# Side-chain swaps in a minibinder against glutathione peroxidase

The target was glutathione peroxidase from Pseudomonadota.

Target sequence: MNRAPTLALPLAAWLLLAPGGAQAAGFCAGLDSYKVNPIVGGAPIDLCRLDAKAVLLVNTASACGFTPQYEGLEKLNQRYARDGLRIVGLPANDFGAQERGSNQQIAEFCKVNYGVTFTVGEKLTVPIRRDPLYAQLVRISGKAPQWNFHKYLLSADGRVQSFDSNVTPQSRELVQAIEVALKPAAR

Starting binder: MTDEELLEEQARALNEEGPEAYHRFFEEHRPEILEAYRRAMDDPDPENSLQHRTQRRVKAYYEREARR

The predicted pose of the binder on its target:
Amino acid sequence: MNRAPTLALPLAAWLLLAPGGAQAAGFCAGLDSYKVNPIVGGAPIDLCRLDAKAVLLVNTASACGFTPQYEGLEKLNQRYARDGLRIVGLPANDFGAQERGSNQQIAEFCKVNYGVTFTVGEKLTVPIRRDPLYAQLVRISGKAPQWNFHKYLLSADGRVQSFDSNVTPQSRELVQAIEVALKPAAR
Amino acid sequence: MTDEELLEEQARALNEEGPEAYHRFFEEHRPEILEAYRRAMDDPDPENSLQHRTQRRVKAYYEREARR
Repeated sequence: MNRAPTLALPLAAWLLLAPGGAQAAGFCAGLDSYKVNPIVGGAPIDLCRLDAKAVLLVNTASACGFTPQYEGLEKLNQRYARDGLRIVGLPANDFGAQERGSNQQIAEFCKVNYGVTFTVGEKLTVPIRRDPLYAQLVRISGKAPQWNFHKYLLSADGRVQSFDSNVTPQSRELVQAIEVALKPAAR
Repeated sequence: MTDEELLEEQARALNEEGPEAYHRFFEEHRPEILEAYRRAMDDPDPENSLQHRTQRRVKAYYEREARR
């Protein structure tokens, strides 16, 4: 009486889940939609459908000690936009009431004083802590904006990095983070 | 008027007269204030720059008002 042949059980099929593949849905922190109305007019920009490699999101104001950071932000735009960086400024009056102007006044201010060409949205109409995008960015990063010119760097893999208002656009910390976010995925 | 005198007067307007005086002073001196802010960004000690010191006073005013 010969023994039956040993059955080799197949290894359990472990589905390969590509990191971020099914979840790489844009730069809106998992919202269904987040539309920015450009302050200079034109079609809304949906951050959930934005063609970019990284987004630098900045809450802005026209009458702040940090307002000259617009110059550095435009320099980042000119240097990194063709590499896939999108800068989005969102004017907000929350911190020190330093953005009292109308959308038209803000648009003129940005153009005349700093030659801004990156996307600036219409001023936020709700408190920033109740804005649906900012609520998600705080949840993911653990950091809320504490003043004007707080920055979030949103990477294509869904990572969110927070930078306080005093981190300038030319700081080594921010520039290095941008360059990392713009690199192709490691081989 | 030095940058320090200009920005100190702006902060004093806020702390002594309130937000409307702050914004009126800013609008009256907009080019000078913006240039003073820009020069302060070049300070080699940014945490103690005129820009940071002034913004801390503005922030302190609103924090105090929020506790009322």

All structures and binding effects here were computed, not measured.

## Q51R

In the starting binder, the first parent, Q51 on helix 3 hydrogen-bonded to the backbone of target G65 and rested against G65 and F66. Swapping it for arginine loosened the predicted grip. The mutant could not be placed reliably, but arginine may have been too long to reproduce glutamine's backbone bond.

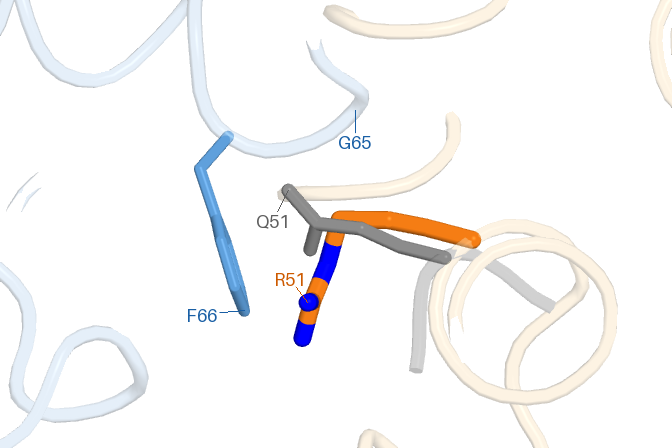
Binder Q51R beside target G65 and F66, with the old side chain in gray, the new one in orange and target residues in blue. Dashes in these pictures mark polar contacts in a single prediction; the text counts only contacts that most of the models share.

## Q55M

One turn along helix 3, the binder's Q55 lay against target C64 and G65. With Q55M, the binder was expected to bind about as tightly, and the parent stayed. Methionine touched target F66 and W147 instead, apparently an even trade of one set of contacts for another.

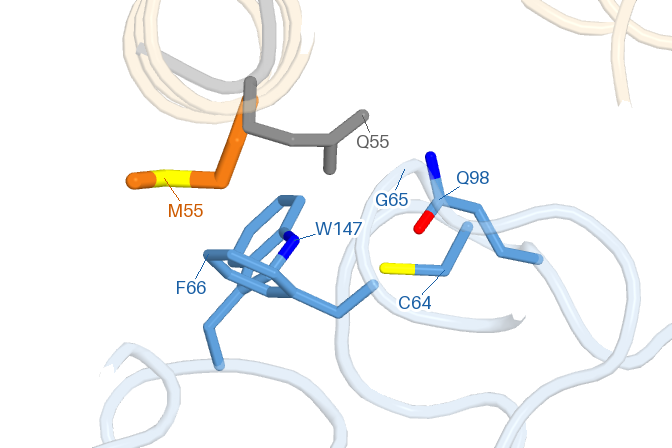
Binder Q55M among target C64, G65, F66, Q98 and W147.

## E20Q+M41V

On binder helix 2, E20 formed a salt bridge with target R100, while M41 leaned on target P68 and Q69. One would have expected the E20Q+M41V mutant to bind more weakly than the parent. No trustworthy complex emerged. Losing the charge, shortening the methionine or both could have been responsible.

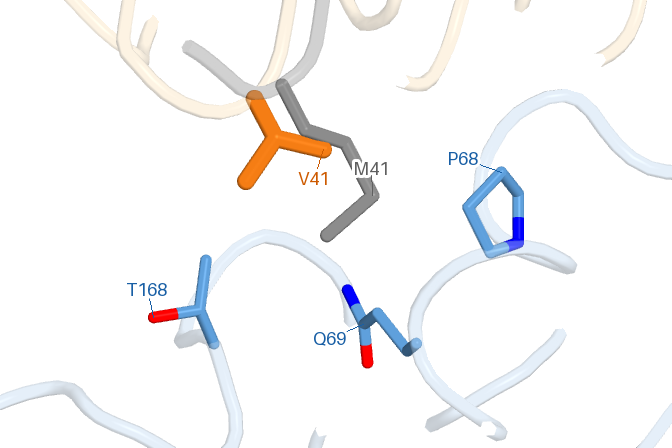
Binder M41V near target P68, Q69 and T168.

## H23M

The binder's H23, on helix 2, hydrogen-bonded to the backbone of target A97 and touched target R100. With H23M, predicted binding came out stronger, and this mutant became the parent.

M23 kept the R100 contact and reached target A63. Elsewhere, binder L34 picked up target T67, while binder Y22 lost its hydrogen bond to target Q98 and binder Y37 lost contact with target C64. A flexible, nonpolar chain probably fitted between A63 and R100 well enough to outweigh the lost bonds.

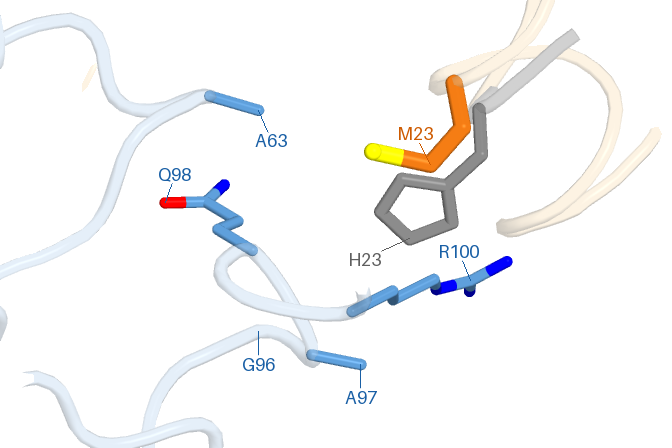
Binder H23M with target A63, G96, A97, Q98 and R100.

## R38Y

R38, on binder helix 2, rested on target P68. It was swapped for tyrosine, and the modelled grip loosened greatly. With no dependable binding mode, the cause was uncertain. A rigid ring may have fitted against the proline poorly, or the positive charge may have mattered near target E71.

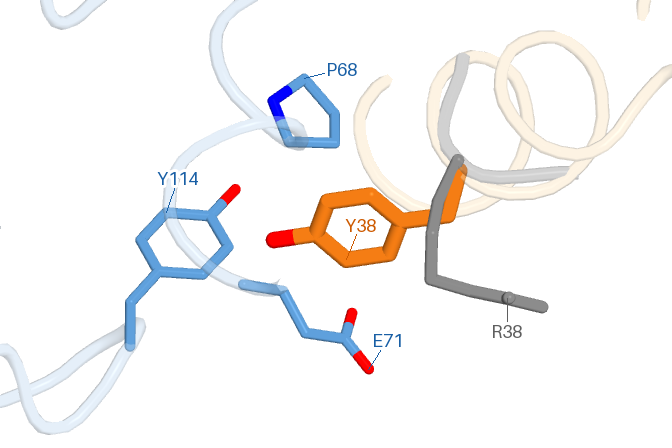
Binder R38Y laid onto the parent's pose, with target P68, E71 and Y114.

## Q55A

In the H23M parent, binder Q55 hydrogen-bonded to the backbone of target G65 and touched G65 and F66. With Q55A, the binder was expected to bind far less tightly.

Alanine still touched both residues but could not make the bond. Binder L34, R38 and M41 also lost contact with target T67, P68 and Q69, respectively. New contacts from binder M23 to target Q98 and binder E47 to target T168 did not compensate. A longer side chain at 55 seemed to help seat the neighbouring helix too.

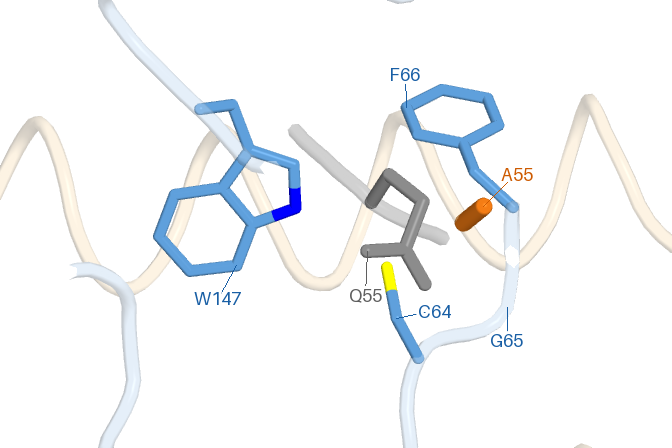
Binder Q55A beside target C64, G65, F66 and W147.

## M41E

The binder's M41 lay against P68 and Q69 on a target helix. One would have expected the M41E mutant to bind much more weakly than the parent. Its placement was unresolved, but putting a carboxylate against a proline ring plausibly meant shedding water with no positive partner in return.

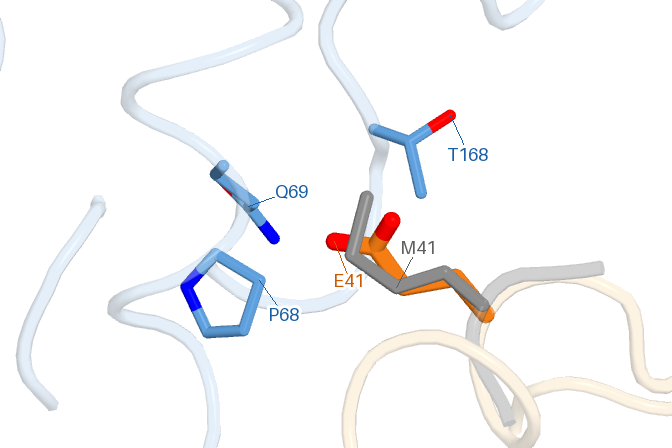
Binder M41E near target P68, Q69 and T168.

## Y37F+Y62K

Y37 on binder helix 2 covered target G65 and P68. Y62 on binder helix 3 touched target G96 and W147 and hydrogen-bonded to the G96 backbone. With Y37F+Y62K, computed binding came out far weaker than for the parent. There was no reliable structure to inspect, and the loss of a hydroxyl at 37 could not be separated from the loss of a whole ring at 62.

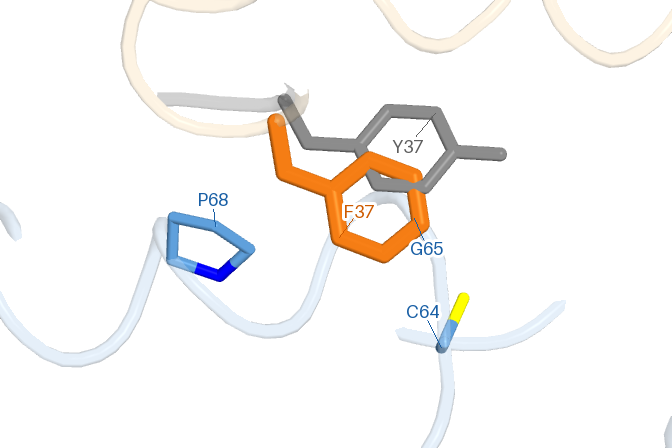
Binder Y37F laid onto the parent's pose, with target C64, G65 and P68.

## L34A

L34, on binder helix 2, nestled against target T67 and F109. Trimming it to alanine sharply loosened the predicted grip. The mutant found no convincing position on the target, probably because a methyl group could not cover the nonpolar patch that leucine had filled.

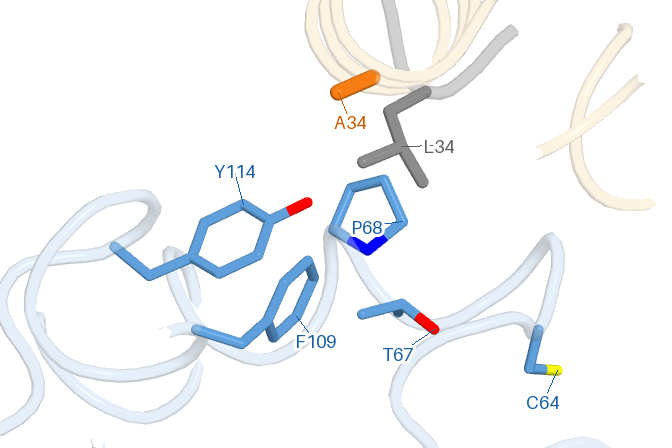
Binder L34A with target C64, T67, P68, F109 and Y114.

## Y37R

The binder's Y37 sat over target G65 and P68. With Y37R, the binder was expected to bind much less tightly, and its contacts could not be assigned. Glycine and proline offer a good surface for a flat ring, which a flexible, charged chain likely matched poorly.

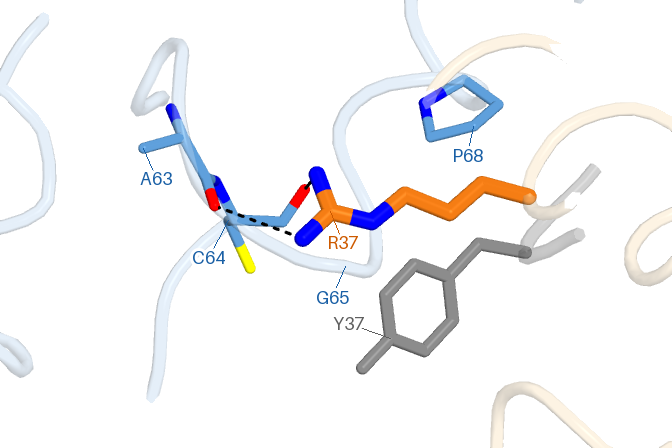
Binder Y37R beside target A63, C64, G65 and P68.

## P19Q+M23Y

On binder helix 2, P19 only grazed target R100, whereas M23 lay against target A63 and R100. One would have expected the P19Q+M23Y mutant to bind far more weakly than the parent. The complex was too uncertain to interpret. Tyrosine may have been too bulky where histidine and methionine had fitted, though replacing the proline could also have disturbed the helix start.

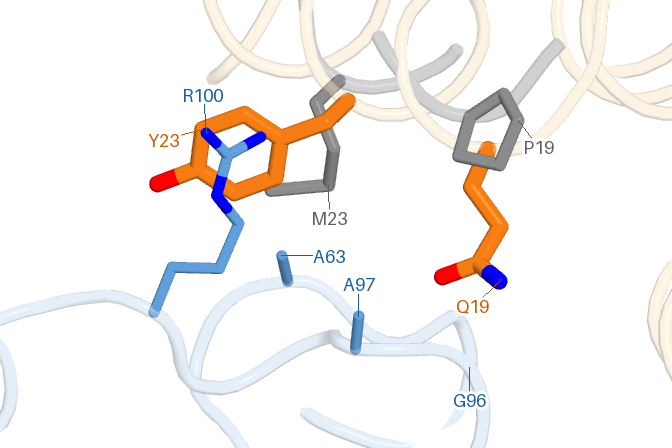
Binder P19Q+M23Y with target A63, G96, A97 and R100.

## Q55E

Binder Q55 still touched target G65 and F66 and hydrogen-bonded to the G65 backbone. With Q55E, predicted binding came out stronger, making H23M+Q55E the parent.

E55 kept those interactions, touched target C64 and added hydrogen bonds to target Q98 and W147. Binder Y37 regained target C64, although binder M41 lost target Q69 and binder Y62 lost its bond to target G96. Glutamate has glutamine's reach, but both its terminal oxygens accept hydrogen bonds. That probably suited the surrounding donors in a way that glutamine, methionine and alanine could not match.

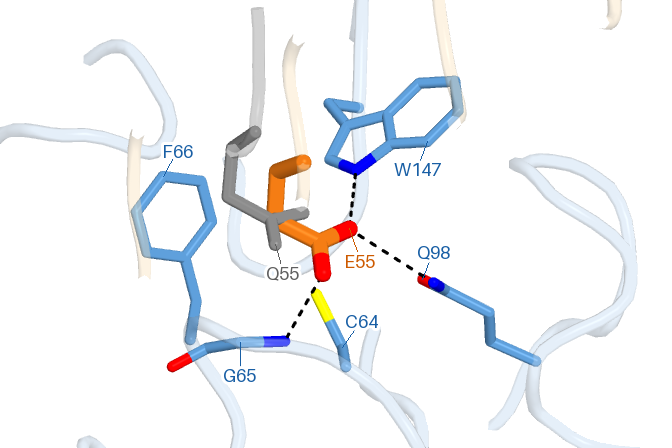
Binder Q55E among target C64, G65, F66, Q98 and W147.

## E55T+K59E

Binder E55 bonded to target G65, Q98 and W147, and binder K59, a turn along helix 3, lay on W147. The binder was altered by E55T+K59E, and its modelled grip loosened greatly. No clear binding arrangement remained. Threonine was probably too short for those bonds, and glutamate may have suited the tryptophan ring less than lysine did, but neither swap was tested alone.

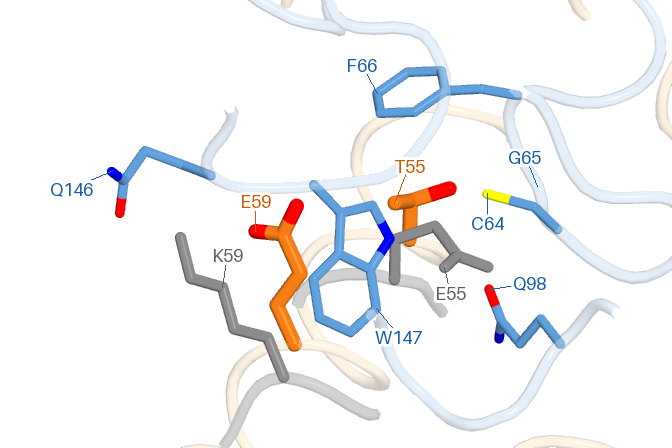
Binder E55T+K59E with target C64, G65, F66, Q98, Q146 and W147.

## F26S

F26, on binder helix 2, pressed against target A63. With F26S, the binder was expected to bind far less tightly. Serine made no lasting contact with the target, and a restored hydrogen bond from binder Y22 to target Q98 did not make up for it. The ring likely supplied nonpolar bulk that a small polar group could not.

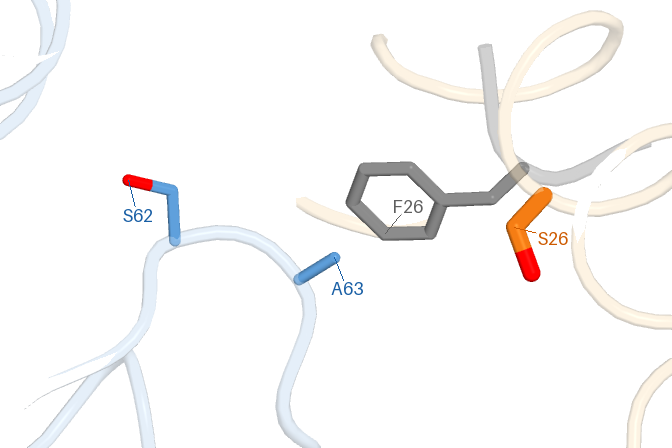
Binder F26S beside target S62 and A63.

## E20D+R30S

On binder helix 2, E20 was salt-bridged to target R100, and R30 only brushed target F109. One would have expected the E20D+R30S mutant to bind more tightly than the parent, and both swaps were kept.

D20 preserved the salt bridge, S30 had no consistent target contact, and binder Y22 regained its bond to target Q98. The shorter acid or the removal of a long, little-used arginine may have let the helix settle better. The contacts did not reveal which.

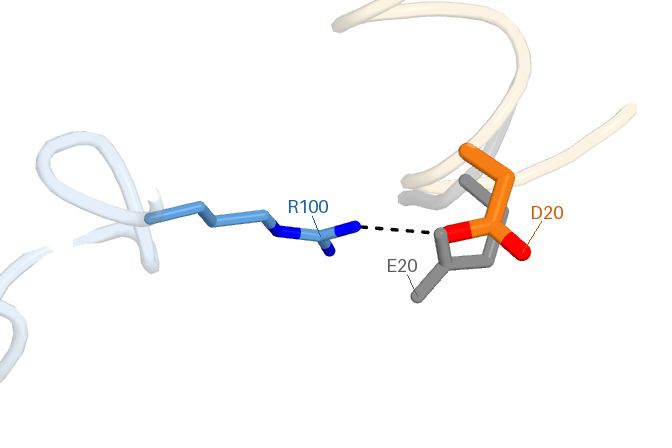
Binder E20D next to target R100.

## The resulting design

The best design carried E20D+H23M+R30S+Q55E. It was predicted to bind far more tightly than the starting binder, with a confidently modelled interface.

Final sequence: MTDEELLEEQARALNEEGPDAYMRFFEEHSPEILEAYRRAMDDPDPENSLQHRTERRVKAYYEREARR

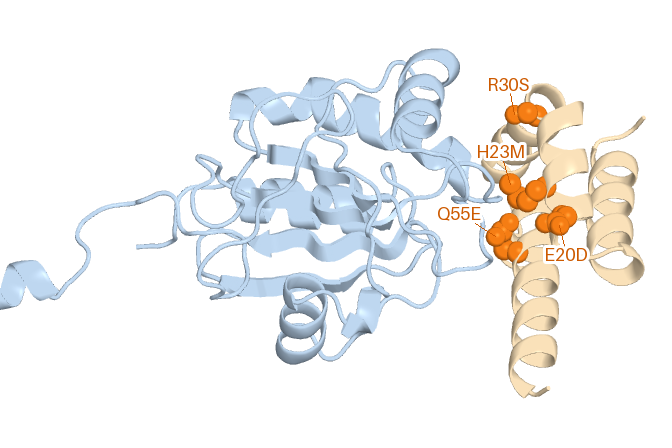
The whole final complex, with the target in pale blue, the binder in pale orange and side chains that differ from the start as orange spheres.

## What this target wanted from a binder

On binder helix 3, the predictions favored glutamate at 55, long enough to accept hydrogen bonds from target G65, Q98 and W147. They also favored glutamine over arginine at 51, against the G65 backbone. Around these, binder H52 met target F66 and N166, binder V58 and K59 covered target W147, and binder Y62 lay on target G96, although none of these flanking positions was tested alone.

On binder helix 2, they favored substantial side chains with nonpolar surface: methionine at 23 and phenylalanine at 26 against target A63, leucine at 34 against target T67 and F109, and Y37, R38 and M41 around target P68. An acid at binder position 20 paired with target R100, with aspartate favored only in combination with R30S.

The predictions argued against shrinking binder positions 26, 34 or 55, putting arginine at 37 or 51, placing glutamate at 41, or using tyrosine at 38.